The surface this antibody Fv covers on its target, a GLPGLI family protein from Bacteroidota, is a patch of aromatic side chains on strands and an adjoining loop, bordered by charged residues.

Target: MKGAITILLFTISSYSFAQKAFEFEYYYGKTKNFEIKLSLANGYILGSEIIKTDLKTSRKIKYIPNDNPDRKSQSLMFLPDSTDRTVRRRKRDNIILYNMKDDYQVLPDKIRGVYGIDLGTFKFTLYKQKTTH

Starting Fv: VH: EVQLVQSGAEVKKPGESLKISCKGSGYNFRRYLIGWVRQMPGKGLEWMGIMDPAKSNTNYSPSFQGQVTISADKSITTAYLQWSSLKASDTAMYYCARVLLRPATFILDLWGQGTLVTVSS VL: DIVMTQTPLSSPVTLGQPASISCRSSQSLVIPFGNMRLSWLQQRPGQPPRLLIYEASNRFSGVPDRFSGSGAGTDFTLKISRVEAEDVGVYYCMQNWPTGSTFGGGTKVEIK

Predicted starting complex, target first:
Amino acid sequence: MKGAITILLFTISSYSFAQKAFEFEYYYGKTKNFEIKLSLANGYILGSEIIKTDLKTSRKIKYIPNDNPDRKSQSLMFLPDSTDRTVRRRKRDNIILYNMKDDYQVLPDKIRGVYGIDLGTFKFTLYKQKTTH
Amino acid sequence: EVQLVQSGAEVKKPGESLKISCKGSGYNFRRYLIGWVRQMPGKGLEWMGIMDPAKSNTNYSPSFQGQVTISADKSITTAYLQWSSLKASDTAMYYCARVLLRPATFILDLWGQGTLVTVSS
Amino acid sequence: DIVMTQTPLSSPVTLGQPASISCRSSQSLVIPFGNMRLSWLQQRPGQPPRLLIYEASNRFSGVPDRFSGSGAGTDFTLKISRVEAEDVGVYYCMQNWPTGSTFGGGTKVEIK
């Protein structure tokens, strides 16, 4: 039986994106009661940050990712920044973003999430913002 | 104490391999990136690249892509800079720096003492 | 790469007098949400660099208040209000995009 040797030619130009792992991408969402600004650290998810603004008081709270996110769940939990002395202790105060990746080759146009405070749960959607050049 | 301690000075010949180290201690290694900076004799600073030592994700400056390898061993909180084949032009001081990277913030708050690499025949 | 241009290259200064260092970037360093991707570093003779200023104008912990940073967009300035002997060294601006940071060429401050 004859064997055929197939020479496989690869084009390298189709795979130029690996060097963008530490880019910030920006997402915005607004509800009746609050707005959410997400700075997403593509390829370094623990460097991501959320600023939630209460729309009545203009109070801002910074949230940062959980130190050890469970990557299998594809959810990313954000907790109030422990260095922010203006944040009062609560039974529950978190933001969860769904269907998250650590490193995106194609960024999503939308990110769905929930804000959990004490017994309340408030859904929101974030939309990718245009970057200014 | 919070510190970055680099390996000692190296004297090498062209064509030899080399791996220098940067050990972090006294802080949460997973929360910071490590960057590498070259300074050729009598010259300014050059950014070589940055990595997440927990995940080994790396971003190289274009002029260093393919010229060096940045790596880490998170179990011993140590980052590395490695050449497979040194050139005389690799003669320089090499610094590591800890980077706190946040959307509004890029803070190089902690620096190693430097490792002098001399490459000559 | 974003090119960072520093002037002057050398700044000889009489002890106790002010020094001013300019840094210009080839692109805006403003991020969405309004912050600046610019740092100032000091390198004393024979020492590693150290951070002075981050986000264009924020003094790092332990840095004396005679150091100040200003500017926005593409034009930035580091000022030393009263130069002391310990301020001798080379000063670098650095743009801090994590995808490819770059340094300015440096400004040597020395006592004349």
């Amino acid at each position: 039986m004859k064997g055929a040797i197939t020479i496989l030619l690869f084009t390298i130009s189709s795979y130029s994106f690996a060097q963008k792992a530490f880019e910030f991408e920006y997402y915005y969402g607004k509800t009746k009661n609050f707005e959410i600004k997400l700075s997403l650290a593509n390829g370094y998810i623990l460097g991501s940050e959320i600023i939630k603004t209460d729309l009545k008081t203009s109070r801002k709270i910074k949230y940062i990712p959980n130190d050890n996110p469970d990557r299998k769940s594809q959810s990313l939990m954000f907790l109030p920044d422990s260095t922010d002395r203006t944040v009062r202790r609560r039974k529950r105060d978190n933001i969860i973003l769904y269907n998250m990746k650590d490193d995106y080759q194609v960024l999503p146009d939308k990110i769905r999430g929930v804000y959990g405070i004490d017994l309340g749960t408030f859904k929101f959607t974030l939309y990718k913002q245009k970057t200014t050049h | 104490e919070v510190q970055l301690v680099q390996s000692g000075a190296e004297v090498k010949k062209p064509g030899e391999s080399l791996k220098i180290s940067c050990k972090g201690s006294g802080y949460n290694f997973r929360r910071y990136l490590i960057g590498w900076v070259r300074q050729m004799p009598g010259k300014g600073l050059e950014w070589m690249g940055i990595m997440d030592p927990a995940k080994s994700n790396t971003n190289y400056s274009p002029s260093f892509q393919g010229q060096v390898t940045i790596s880490a061993d998170k179990s011993i909180t140590t980052a590395y800079l490695q050449w497979s084949s040194l050139k005389a032009s690799d003669t320089a001081m090499y610094y590591c720096a800890r980077v706190l990277l946040r959307p509004a913030t890029f803070i190089l708050d902690l620096w190693g003492q430097g490792t002098l690499v001399t490459v000559s025949s | 790469d974003i090119v960072m241009t520093q002037t002057p290259l050398s700044s000889p200064v009489t002890l106790g007098q002010p020094a001013s260092i300019s840094c210009r970037s080839s692109q805006s360093l403003v991020i969405p949400f309004g912050n600046m991707r610019l740092s100032w570093l000091q390198q004393r003779p024979g020492q590693p660099p150290r951070l002075l200023i981050y986000e264009a104008s924020n003094r790092f912990s332990g840095v004396p208040d005679r150091f100040s940073g200003s500017g926005a967009g593409t034009d930035f300035t580091l000022k030393i209000s009263r130069v002391e002997a310990e301020d001798v060294g080379v000063y670098y601006c650095m743009q801090n995009w994590p995808t490819g940071s770059t340094f300015g060429g440096g400004t040597k401050v020395e006592i004349k």

Binder residues are marked HC (heavy chain) or LC (light chain), unmarked residues are the target's, and numbering is sequential along each chain. All structures and binding effects here are computed rather than measured.

Round 1 pairs HC Asn59Ser in CDR-H2 with LC Thr99Val in CDR-L3, replacing residues that rest against Phe22 and Glu23, respectively. Predicted binding is essentially unchanged, and the starting design remains the running best. Both replacements keep those contacts, suggesting that neither original polar group is essential.

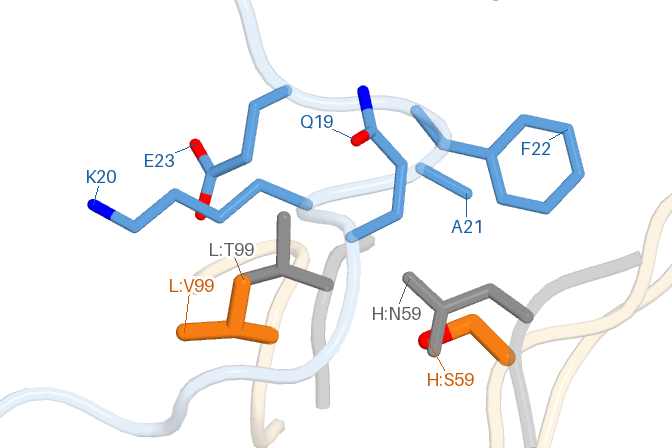
HC Asn59Ser and LC Thr99Val near Phe22 and Glu23, with old side chains gray, new ones orange and target residues blue. The close-ups each come from a single predicted structure, whose polar contacts are dashed; the text goes by what most predictions agree on, which may be fewer bonds.

Round 2 tests HC Arg102Pro in CDR-H3, where the arginine only grazes Phe24, Gly47 and Ile64. The mutation is predicted to weaken binding. No reliable pose emerges, but lost charge or a constrained backbone could be responsible.

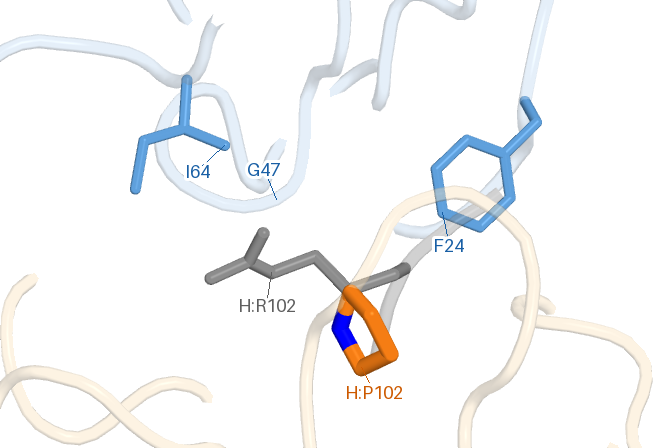
HC Arg102Pro laid onto the earlier pose, near Phe24, Gly47 and Ile64.

In round 3, HC Pro103Val replaces the neighboring proline, which lies against Phe24, Ser39 and Glu49. Computed binding goes down. The variant cannot be placed with confidence; perhaps branched valine fits this part of the loop less well than the compact ring.

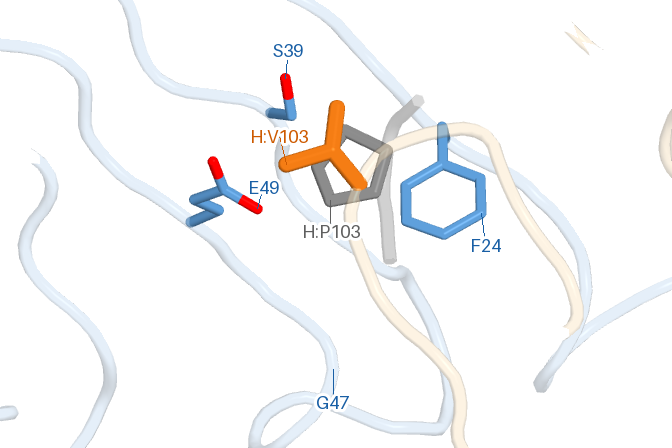
HC Pro103Val beside Phe24, Ser39 and Glu49.

Round 4 combines HC Asn59Arg, at a Phe22 contact, with LC Trp97Arg, at a CDR-L3 position with no stable target contact. The pair is predicted to improve binding and becomes the running best. HC Arg59 keeps Phe22 and adds packing and a salt bridge with Glu23, while LC Arg97 finds no steady partner. The bridge is a plausible cause, although neither mutation is tested alone.

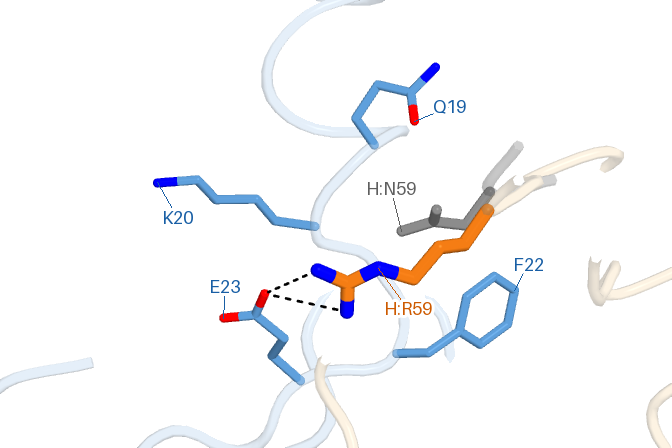
HC Asn59Arg beside Phe22 and Glu23.

Round 5 introduces HC Leu33Asp in CDR-H1, where leucine packs against Phe22 and Tyr44. The calculation strongly disfavors it. There is no trustworthy pose, but burying a carboxylate against two aromatic rings would probably be costly.

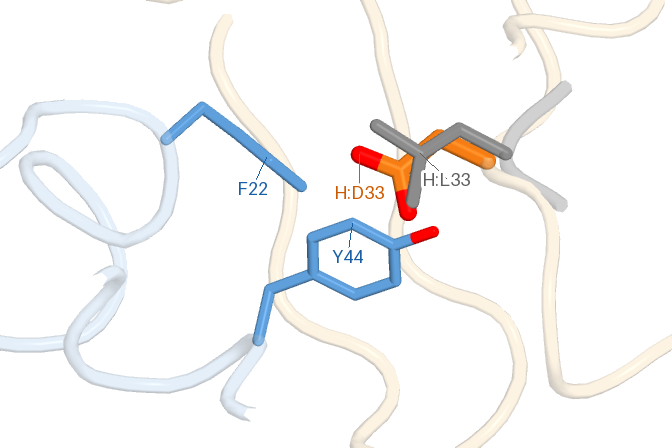
HC Leu33Asp laid onto the earlier pose, near Phe22 and Tyr44.

Round 6 tries HC Arg102Trp, where arginine now brushes Phe24, Gly47, Glu49 and Ile64. Computed binding falls sharply. With the pose uncertain, one can only infer that a bulky neutral ring substitutes poorly for a flexible cation near Glu49.

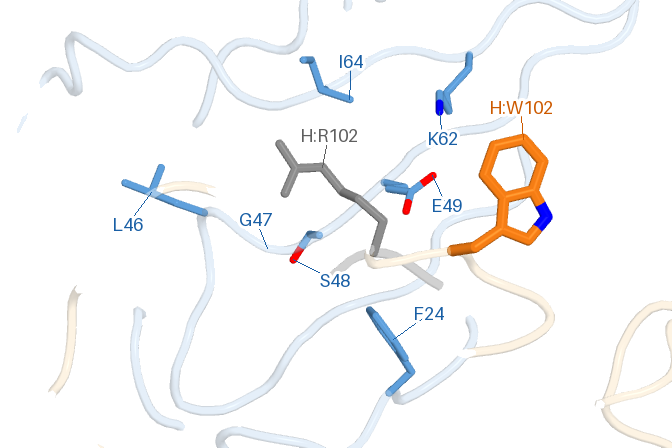
HC Arg102Trp among Phe24, Gly47, Glu49 and Ile64.

Round 7 joins HC Arg30Gln in CDR-H1 with LC Asn96Gly in CDR-L3. The arginine currently forms a salt bridge with Asp67, and the asparagine has no lasting target contact. The calculation favors the pair, and both are carried forward. Neither new residue steadily touches the target. LC Pro98 regains contact with Phe22, while HC Arg31 loses a hydrogen bond and HC Arg59 some packing, so the contacts do not explain the gain.

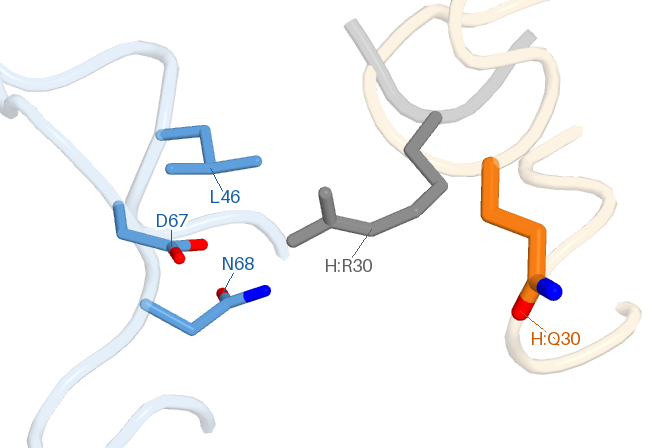
HC Arg30Gln near Leu46, Asp67 and Asn68.

Round 8 makes HC Leu33Val, against Phe22 and Tyr44, and HC Pro103Asp, against Phe24, Ser39 and Glu49. Computed binding stays about level, and neither is kept. Valine retains both aromatic contacts. Aspartate makes a backbone hydrogen bond to Glu49 and a salt bridge with Lys62, gains that may be offset by lost packing and repulsion from Glu49.

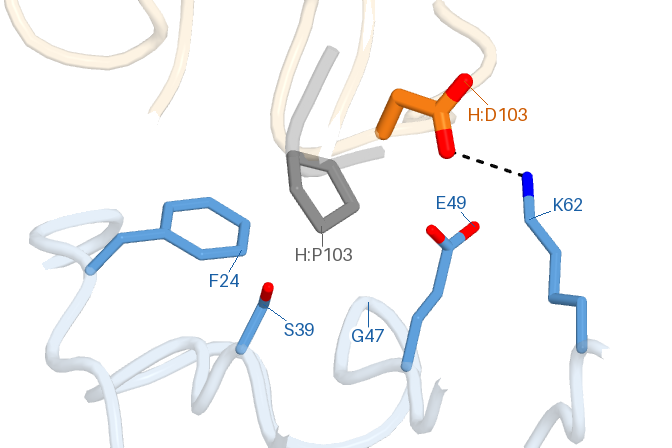
HC Pro103Asp near Phe24, Glu49 and Lys62.

In round 9, HC Asp52Phe alters a CDR-H2 contact with Phe22 and Tyr44, while HC Pro103Met removes the proline beside Phe24. Together they are predicted to impair binding severely. Phenylalanine still meets both rings, but the binder shifts, methionine lies on Ile51, and HC Arg59 loses its bridge to Glu23. Extra bulk at either site may displace the Fv.

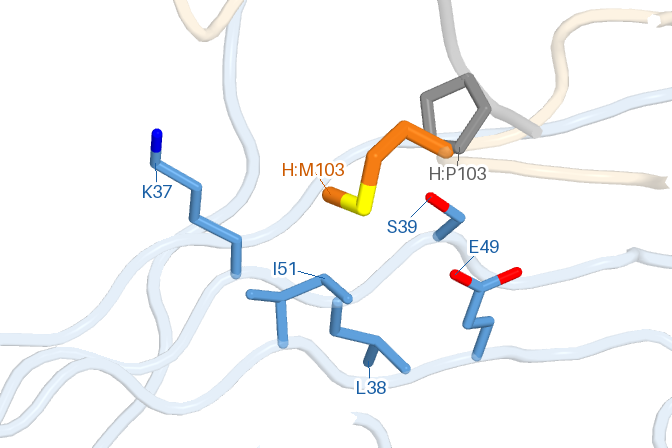
HC Pro103Met near Ser39, Glu49 and Ile51, with the old binder laid onto the new pose.

Round 10 couples HC Arg31Trp with HC Asp52Glu, again at the Phe22 and Tyr44 contact. The CDR-H1 arginine touches Leu46, hydrogen-bonds with Tyr44 and Asn66, and pairs with Asp67. Predicted binding weakens. Glutamate keeps the aromatic contacts, whereas tryptophan only leans on Pro69. The lost polar network is a likely cause, though the longer acid may contribute.

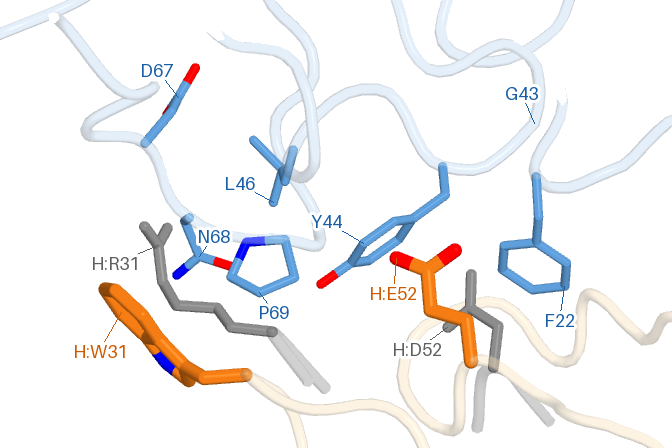
HC Arg31Trp and HC Asp52Glu with Phe22, Tyr44, Asp67 and Pro69.

Round 11 changes that same aspartate beside Phe22 and Tyr44 on its own, as HC Asp52Asn. The mutation is predicted to strengthen binding and joins the running best. Asparagine keeps Phe22 and trades Tyr44 packing for a hydrogen bond to the Gly43 backbone. Elsewhere, framework HC Lys74 gains a salt bridge with Asp70 as HC Arg31 loses its own with Asp67. The amide probably helps by removing charge and supplying a donor without adding bulk.

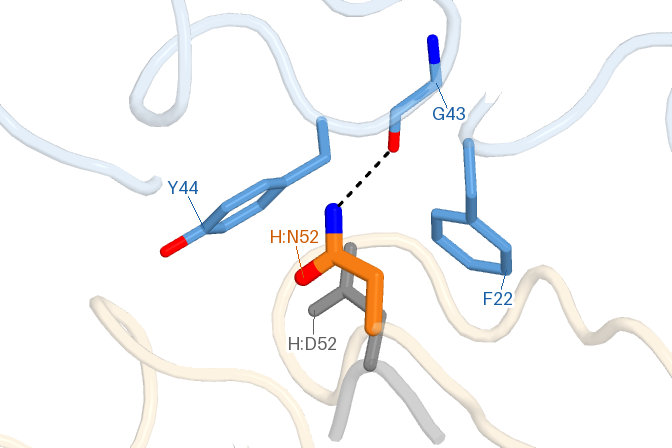
HC Asp52Asn beside Phe22, Gly43 and Tyr44.

Round 12 brings HC Arg59Asp and HC Arg102Tyr. The first arginine touches Phe22, bridges to Glu23 and hydrogen-bonds to the backbones of Gln19 and Ala21; the second now packs against Gly47 and Glu49. Computed binding drops steeply. In a shifted pose, aspartate contacts only Lys20 and tyrosine hardly reaches Phe24 and Glu49. Removing cations near two target glutamates is probably unfavorable.

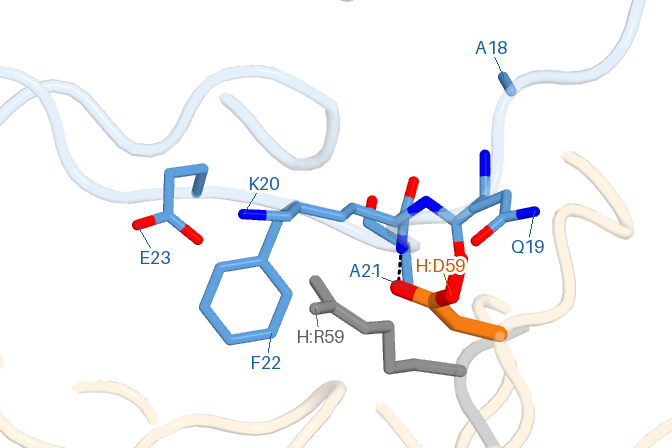
HC Arg59Asp near Lys20, Phe22 and Glu23.

Round 13 repeats HC Arg102Trp, now with the arginine settled against Gly47 and Glu49. It is heavily disfavored by the calculation. Tryptophan hydrogen-bonds to Glu49 and touches Lys62, but HC Pro103 loses Phe24, Ser39 and Glu49. The large ring seems to gain its contacts at its neighbor's expense.

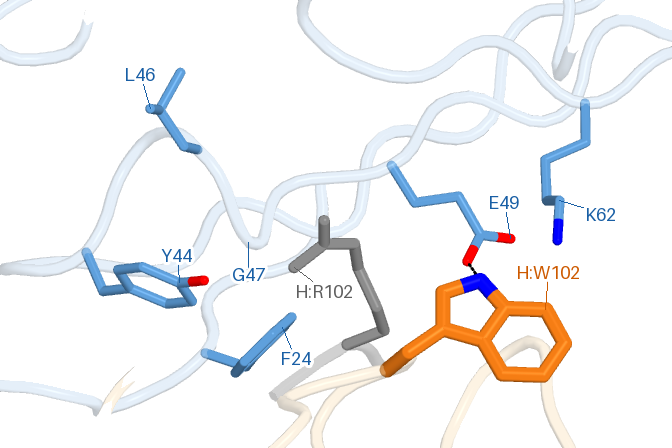
HC Arg102Trp near Phe24, Glu49 and Lys62.

Round 14 combines HC Arg59Ile with HC Pro103Met, replacing the partner of Glu23 and the proline on Phe24, Ser39 and Glu49. The pair is predicted to weaken binding greatly. The Fv moves, isoleucine keeps only Phe22, and methionine meets Glu49 and Ile51. Both lost polar contacts and methionine's length may matter.

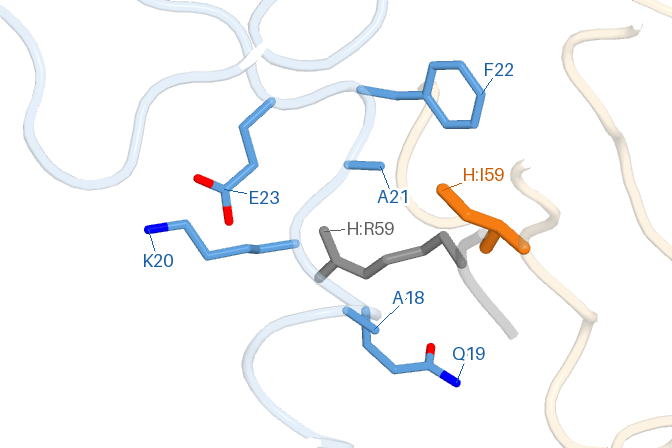
HC Arg59Ile near Gln19, Phe22 and Glu23.

Round 15 tests HC Gln30Arg with HC Asn57Gln. The glutamine now rests on Pro69, while the CDR-H2 asparagine touches Phe22 and hydrogen-bonds to the Gly43 backbone. Computed binding goes down. HC Arg30 finds no stable partner, and HC Gln57 keeps Phe22 but loses the hydrogen bond, perhaps because its amide reaches too far. Either mutation could account for the decline.

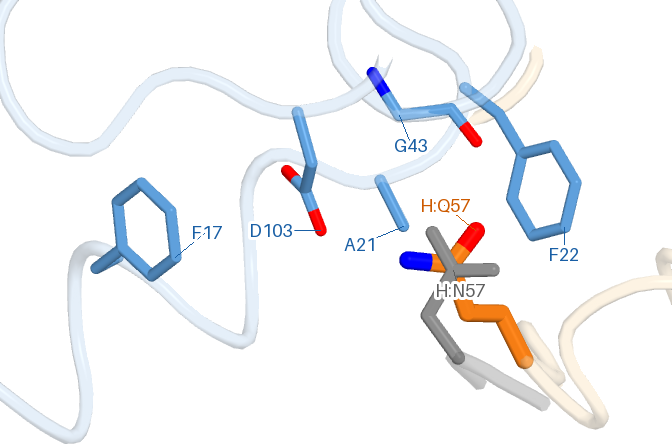
HC Asn57Gln near Phe22 and Gly43.

The overall best is the round 11 design, carrying HC Arg30Gln, HC Asp52Asn, HC Asn59Arg, LC Asn96Gly and LC Trp97Arg. Its predicted binding is far better than that of the start, and its interface is modelled with moderate confidence.

Final Fv: VH: EVQLVQSGAEVKKPGESLKISCKGSGYNFQRYLIGWVRQMPGKGLEWMGIMNPAKSNTRYSPSFQGQVTISADKSITTAYLQWSSLKASDTAMYYCARVLLRPATFILDLWGQGTLVTVSS VL: DIVMTQTPLSSPVTLGQPASISCRSSQSLVIPFGNMRLSWLQQRPGQPPRLLIYEASNRFSGVPDRFSGSGAGTDFTLKISRVEAEDVGVYYCMQGRPTGSTFGGGTKVEIK

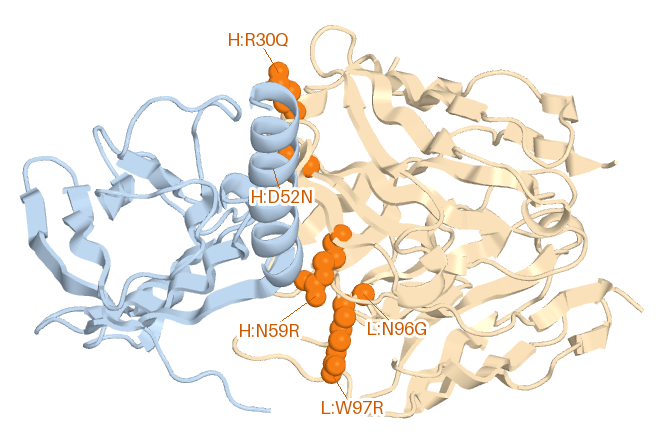
The final complex, with the target pale blue, the binder pale orange and side chains that differ from the start as orange spheres.

Against this target, the predictions favor nonpolar cover for the aromatic patch: leucine, or perhaps valine, at HC 33 on Phe22 and Tyr44, HC Leu101 across both rings and Phe24, and compact HC Pro103 on Phe24. LC Pro32 and LC Phe33 cover Tyr26, though like HC Leu101 they are never varied. Around this core, the predictions favor short amides at HC 52 and HC 57 for the Gly43 backbone, and arginines at HC 59 by Glu23, HC 102 by Glu49 and HC 31 by the Asp67 loop. The preferences at HC 31, 57 and 59 rest on paired mutations.

The calculations argue against aspartate at HC 33, tryptophan or proline at HC 102, and valine at HC 103, and less directly against larger side chains at HC 52 and methionine at HC 103.